The target was small ribosomal subunit protein bS20 from Myxococcia.

Target sequence: MATHKQALKRHRQSVGRAERNNYYKATMRTYIKAARLDLANGDKDAAGESVARVSRYLDRVASRGVIPKLRASRVKSRLNKALAAL

Starting minibinder: MGMSEEEKEEALERIRKARKKVEEKAKELEEALLEFLKSGSKYDKVDVEIAVDDVGWALDDLLQAIRDAIDAQ

A model of the two together, with the target as the first chain:
Amino acid sequence: MATHKQALKRHRQSVGRAERNNYYKATMRTYIKAARLDLANGDKDAAGESVARVSRYLDRVASRGVIPKLRASRVKSRLNKALAAL
Amino acid sequence: MGMSEEEKEEALERIRKARKKVEEKAKELEEALLEFLKSGSKYDKVDVEIAVDDVGWALDDLLQAIRDAIDAQ
Repeated sequence: MATHKQALKRHRQSVGRAERNNYYKATMRTYIKAARLDLANGDKDAAGESVARVSRYLDRVASRGVIPKLRASRVKSRLNKALAAL
Repeated sequence: MGMSEEEKEEALERIRKARKKVEEKAKELEEALLEFLKSGSKYDKVDVEIAVDDVGWALDDLLQAIRDAIDAQ
């Protein structure tokens, strides 16, 4: 038996989540950029480490609902493909 | 049941802001792509890839705002 009060609570909670999500997304963007730069430089060892690190971070933020799990999987797949091509 | 008029306006404003963010990120992507097409630089290519990600994340936010409004109605 859902009520207007329950709908209002869900709305306010989603606004607060959007603000926290921006914090996590900023960190995620920084880590992805570092991994992409390592890949562009062709440094296999550095790229291996930075791709692994951001992959763990992507899994964490997806589990928190910050980004869709499918989005996290697509980014990881593209990073690993680029790593394998080095 | 559903949303009051004030709640509807808040939901629409959230959607408008998220749509505007998608437009901003799409413009940044176009600018990054133009710079890469001029330079051919691997570093400009990285900027394009980041701009693509930014559009995707802005779009996810817009779609979530819409779904939240549907669920609240």

All structures and effects here are model predictions, untested by experiment.

## Mutant 1: D53H

Binding with D53H was predicted to worsen. D53, on the binder's second helix, had formed a salt bridge with target R36, and the mutant could not be placed reliably. Histidine is mostly neutral, so losing the charge pair was the likely cause.

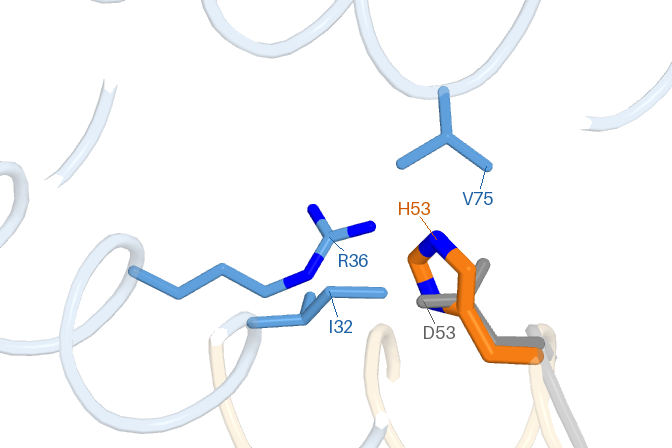
D53H overlaid on the earlier pose, with the old side chain gray, the new one orange, and target I32, R36 and V75 blue. Each close-up shows one of several predicted models, with close polar atoms joined by dashes; only those that persist from model to model count as bonds in the text.

## Mutant 2: M3Q

Introducing M3Q gave no real shift in predicted binding. M3, in a binder loop, had no stable contact, while glutamine lay against target T3 and H4 and hydrogen-bonded to the H4 backbone. These contacts apparently added little, and the change was not kept.

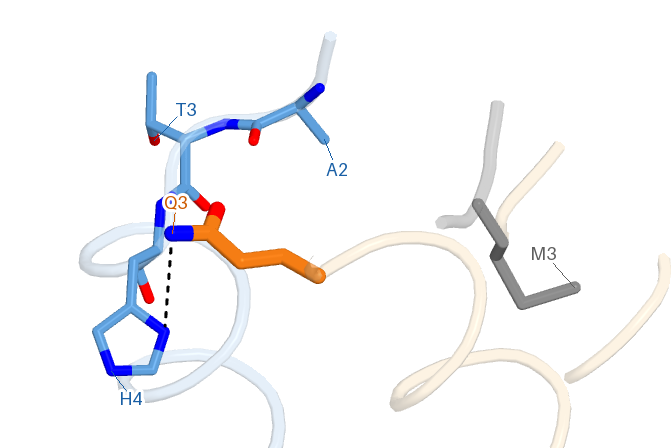
M3Q near target A2, T3 and H4, with the old binder overlaid on the new pose.

## Mutant 3: D54S

Relative to the starting design, D54S was predicted to bind about the same. On the second helix, serine gave up a salt bridge with target R29 and only grazed that residue, suggesting the bridge was dispensable. With nothing gained, D54 stayed.

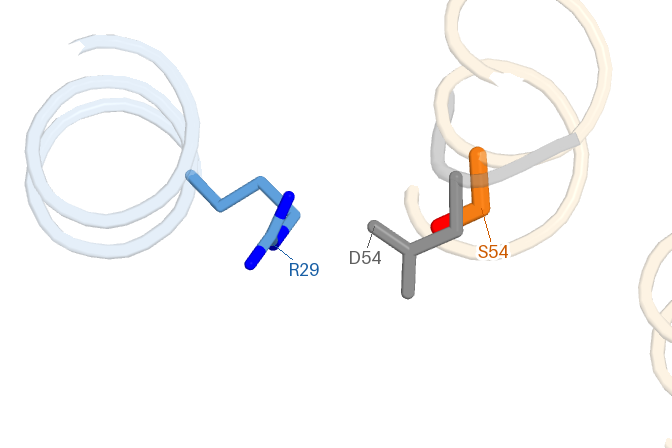
D54S beside target R29.

## Mutant 4: E49D, D54Q and D60M

Modelled binding with E49D, D54Q and D60M worsened. The original second-helix acids had paired with target R36, R29 and R71 respectively, and no dependable complex emerged. Shortening one acid and removing two plausibly suited these arginines poorly, though no single change could be blamed from this mutant.

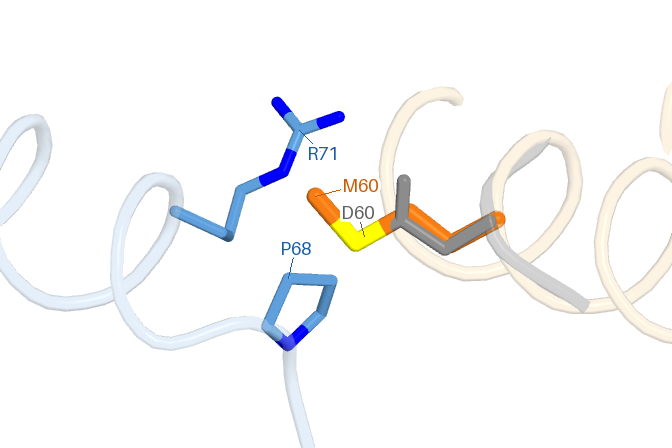
D60M overlaid on the earlier pose, near target P68 and R71.

## Mutant 5: V46L, I50W and D61W

Introducing V46L, I50W and D61W brought a decline in predicted binding. Along the second helix, V46 had rested on target R36 and L37, I50 had rested on R29 and K33, and D61 had paired with K25. The mutant's placement was uncertain, perhaps from added bulk, the lost charge, or both.

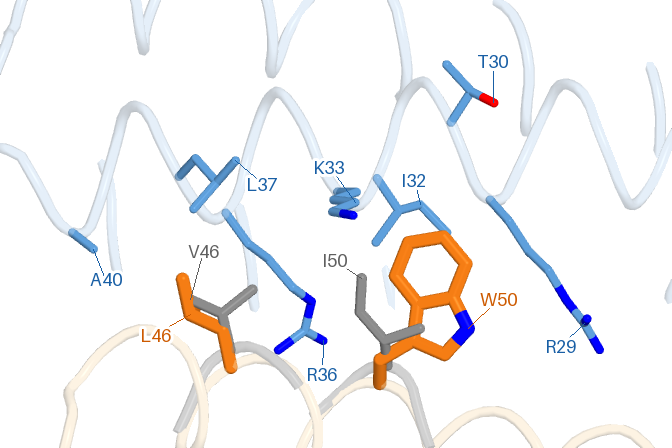
I50W and V46L among target R29, K33, R36 and L37.

## Mutant 6: V46F

Compared with the starting design, V46F was expected to bind worse. Valine had nestled against target R36 and L37, whereas phenylalanine left no convincing arrangement. Both are hydrophobic, so the ring was probably too large for the space.

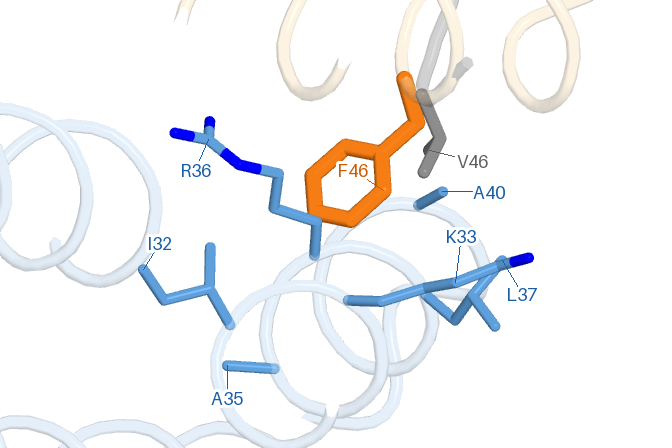
V46F overlaid on the earlier pose, near target K33, R36, L37 and A40.

## Mutant 7: D60M

Predicted binding with D60M alone worsened. Aspartate had touched target P68 and formed a salt bridge with R71, and the mutant found no settled position. Methionine cannot replace that charge, which may also have been enough to undo mutant 4.

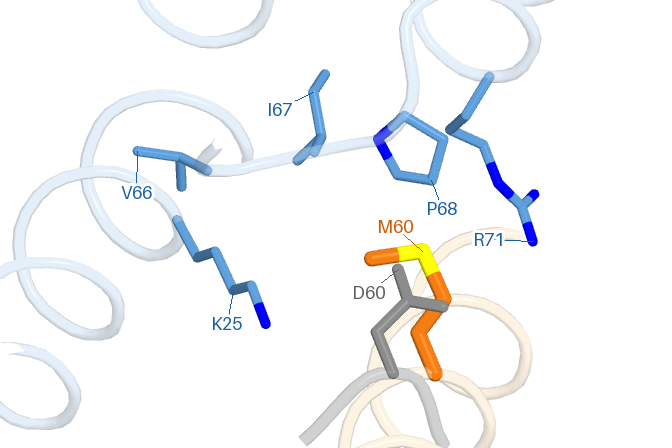
D60M near target I67, P68 and R71.

## Mutant 8: D54Y

Putting in D54Y led to a decline in computed binding. The acid facing target R29 was gone, and the complex became uncertain. Since serine had been tolerated here, tyrosine's bulk was a likelier cause than the missing charge.

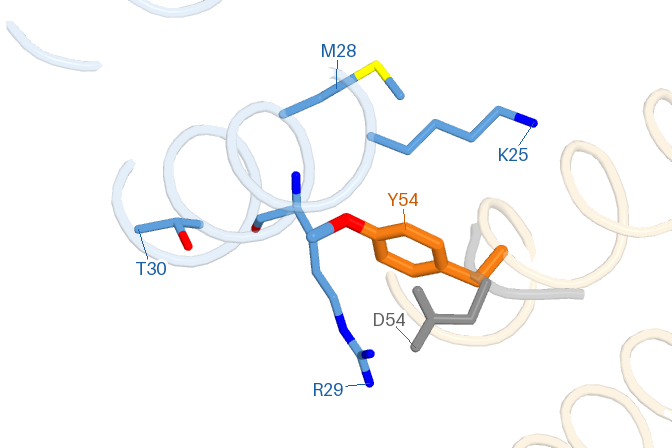
D54Y near target K25, M28, R29 and T30.

## Mutant 9: W57E

Relative to the starting design, W57E was predicted to bind worse. This second-helix tryptophan had covered target M28, R29, I32 and R71, and glutamate yielded no trustworthy fit. Despite the nearby arginines, this patch seemed to need a nonpolar surface.

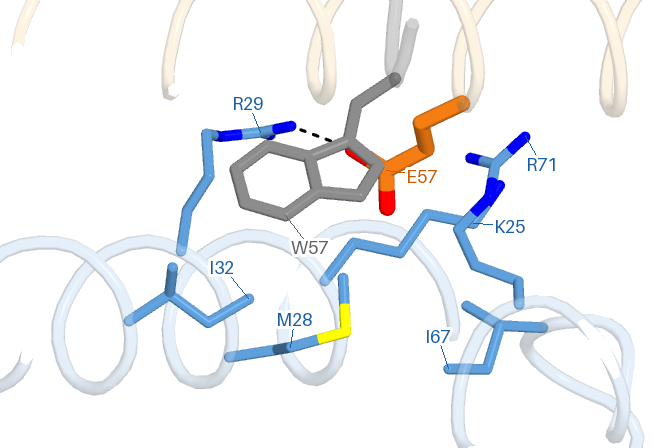
W57E among target M28, R29, I32 and R71.

## Mutant 10: D53Q, D54W and A72I

Binding with D53Q, D54W and A72I worsened in the prediction. These second-helix changes removed the acids paired with target R36 and R29, while A72 had made no lasting contact. No clear binding mode remained. That echoed D53H and D54Y, but the individual effects could not be separated.

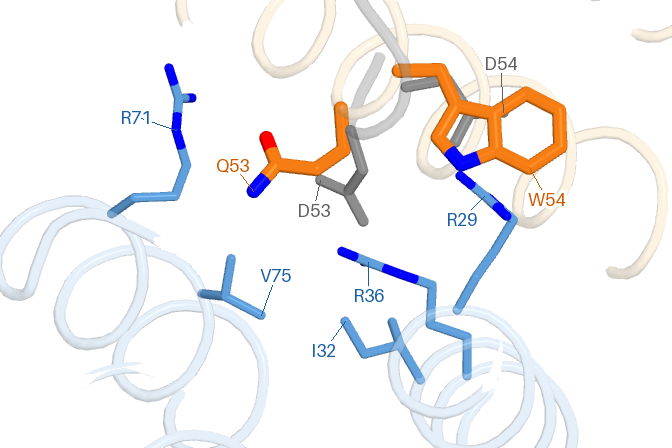
D54W and D53Q overlaid on the earlier pose, near target R29, I32 and R36.

## Mutant 11: E10K

Introducing E10K lowered predicted binding, leaving the starting design still in front. E10, on the first helix, had only brushed target H11, so its contacts did not explain why the mutant could not be placed. Lysine may have been repelled by this positively charged stretch of the target.

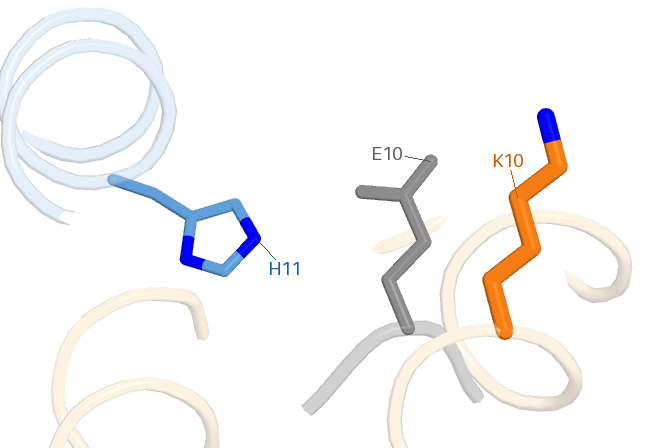
E10K beside target H11.

## Mutant 12: I50L

Against the starting design, I50L was predicted to bind better, and it became the best design so far. Leucine lay against target R29 and K33 just as isoleucine had, while binder E10 gained a hydrogen bond to target H11. Leucine generally favors helices more and may have fitted better, but the local contacts offered no clear explanation.

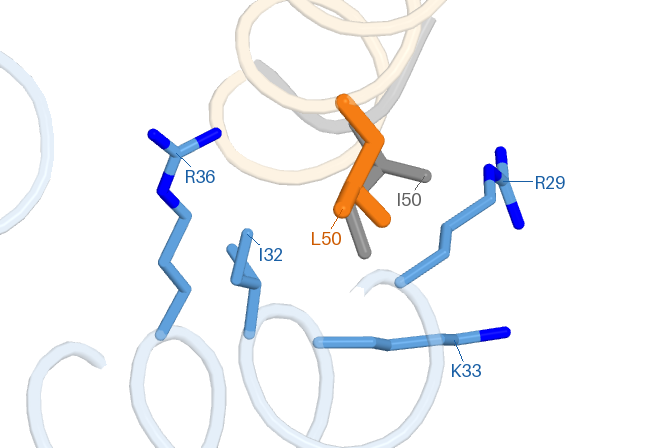
I50L among target R29, I32, K33 and R36.

## Mutant 13: W57F

Predicted binding with W57F improved greatly, and the change was carried forward with I50L. Phenylalanine kept the contacts with target M28, I32 and R71, and exchanged R29 for I67 as the binder shifted. The smaller ring probably settled more closely into the hydrophobic patch while preserving the nonpolar surface that glutamate had lacked.

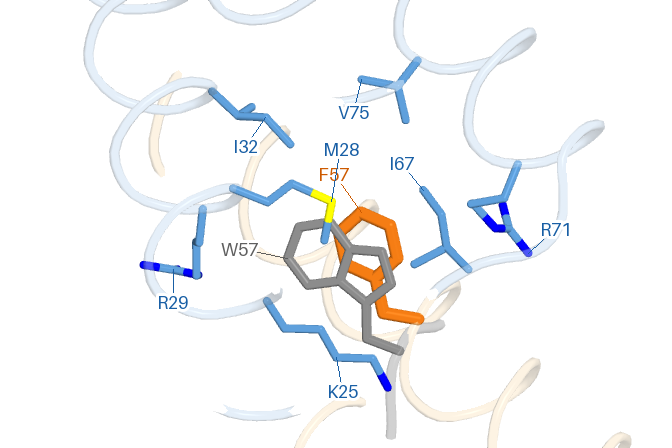
W57F among target M28, R29, I32, I67 and R71.

## Mutant 14: E7L

Adding E7L left predicted binding about where it was. This first-helix position traded a salt bridge with target R10 for packing against A7 and H11, and binder M3 came to rest on target H4. Gain and loss seemingly cancelled, so the change was not adopted here.

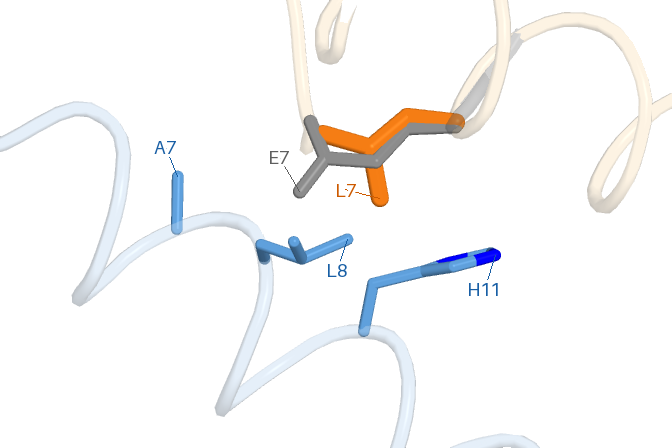
E7L near target A7, L8 and H11, with the old binder overlaid on the new pose.

## Mutant 15: E7L, A11I and G56N

Relative to the best design so far, E7L with A11I and G56N was predicted to bind better, and all three were kept. The binder shifted, with L7 against target H4, A7, L8 and H11. I11 reached target H11 where alanine had made no steady contact, and binder R14 gained a hydrogen bond to target S14.

On the second helix, N56 leaned on target R71, replacing glycine's backbone hydrogen bond. A broader hydrophobic face on the first helix may have helped, as may removing a flexible glycine. E7L alone had been neutral, and neither other change was tried separately, so the credit went to the combination.

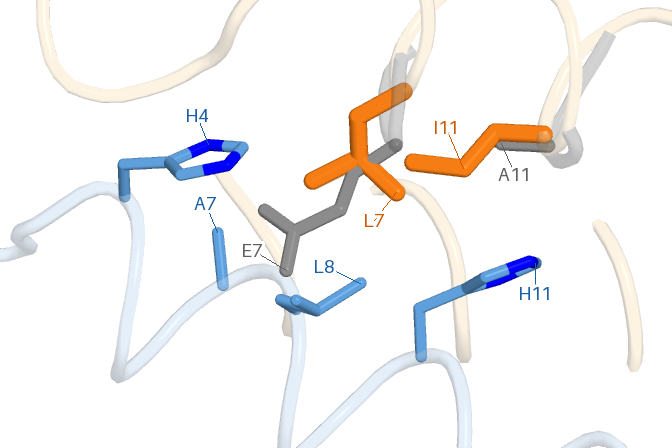
E7L and A11I near target H4, A7, L8 and H11, with the old binder overlaid on the new pose.

## Mutant 16: E10T

Modelled binding with E10T worsened, so E10 stayed. By then the glutamate formed a salt bridge with target R12, whereas threonine only rested against H11. Together with E10K, this suggested a preference for negative charge here.

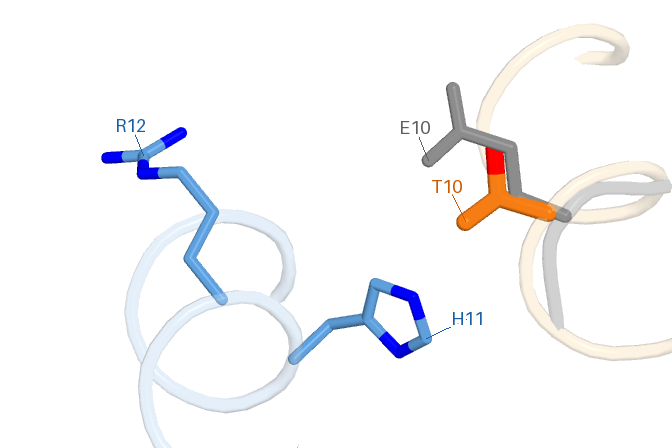
E10T beside target H11 and R12.

## What the predictions favored

The best design overall was mutant 15, carrying E7L, A11I, I50L, G56N and W57F. It was predicted to bind far better than the start, with a confidently modelled interface.

Final sequence: MGMSEELKEEILERIRKARKKVEEKAKELEEALLEFLKSGSKYDKVDVELAVDDVNFALDDLLQAIRDAIDAQ

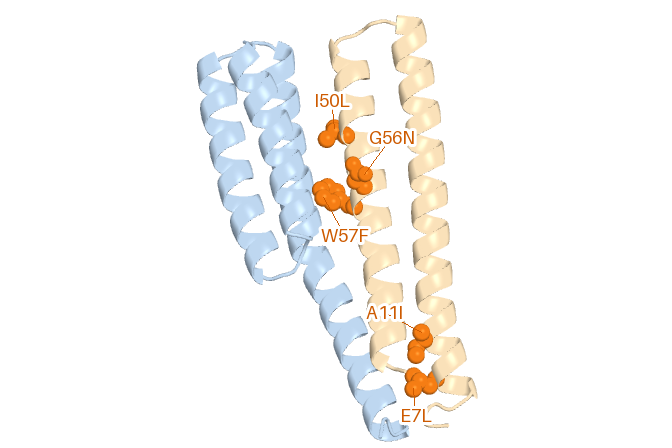
The final complex, with the target pale blue, the binder pale orange and the side chains changed from the start as orange spheres.

The predictions favored nonpolar side chains along the binder's second helix, flanked by acids. Phenylalanine at 57, against target M28, I32 and I67, gave the largest gain. Leucine suited position 50, finally against target I32, K33 and R36, and compact valine suited 46. Binder E49 and D53 paired with target R36, D60 with R71, and D61 with K25, with single changes supporting the acids at 53 and 60. Position 54 accepted aspartate or serine.

On the first helix, the predictions favored glutamate at 10 facing target R12, plus hydrophobic L7 and I11 around target H11 when combined with N56 on the second helix. They disfavored aromatic bulk at 46 or 54, an acid at 57, and giving up the negative charge at 10, 53 or 60.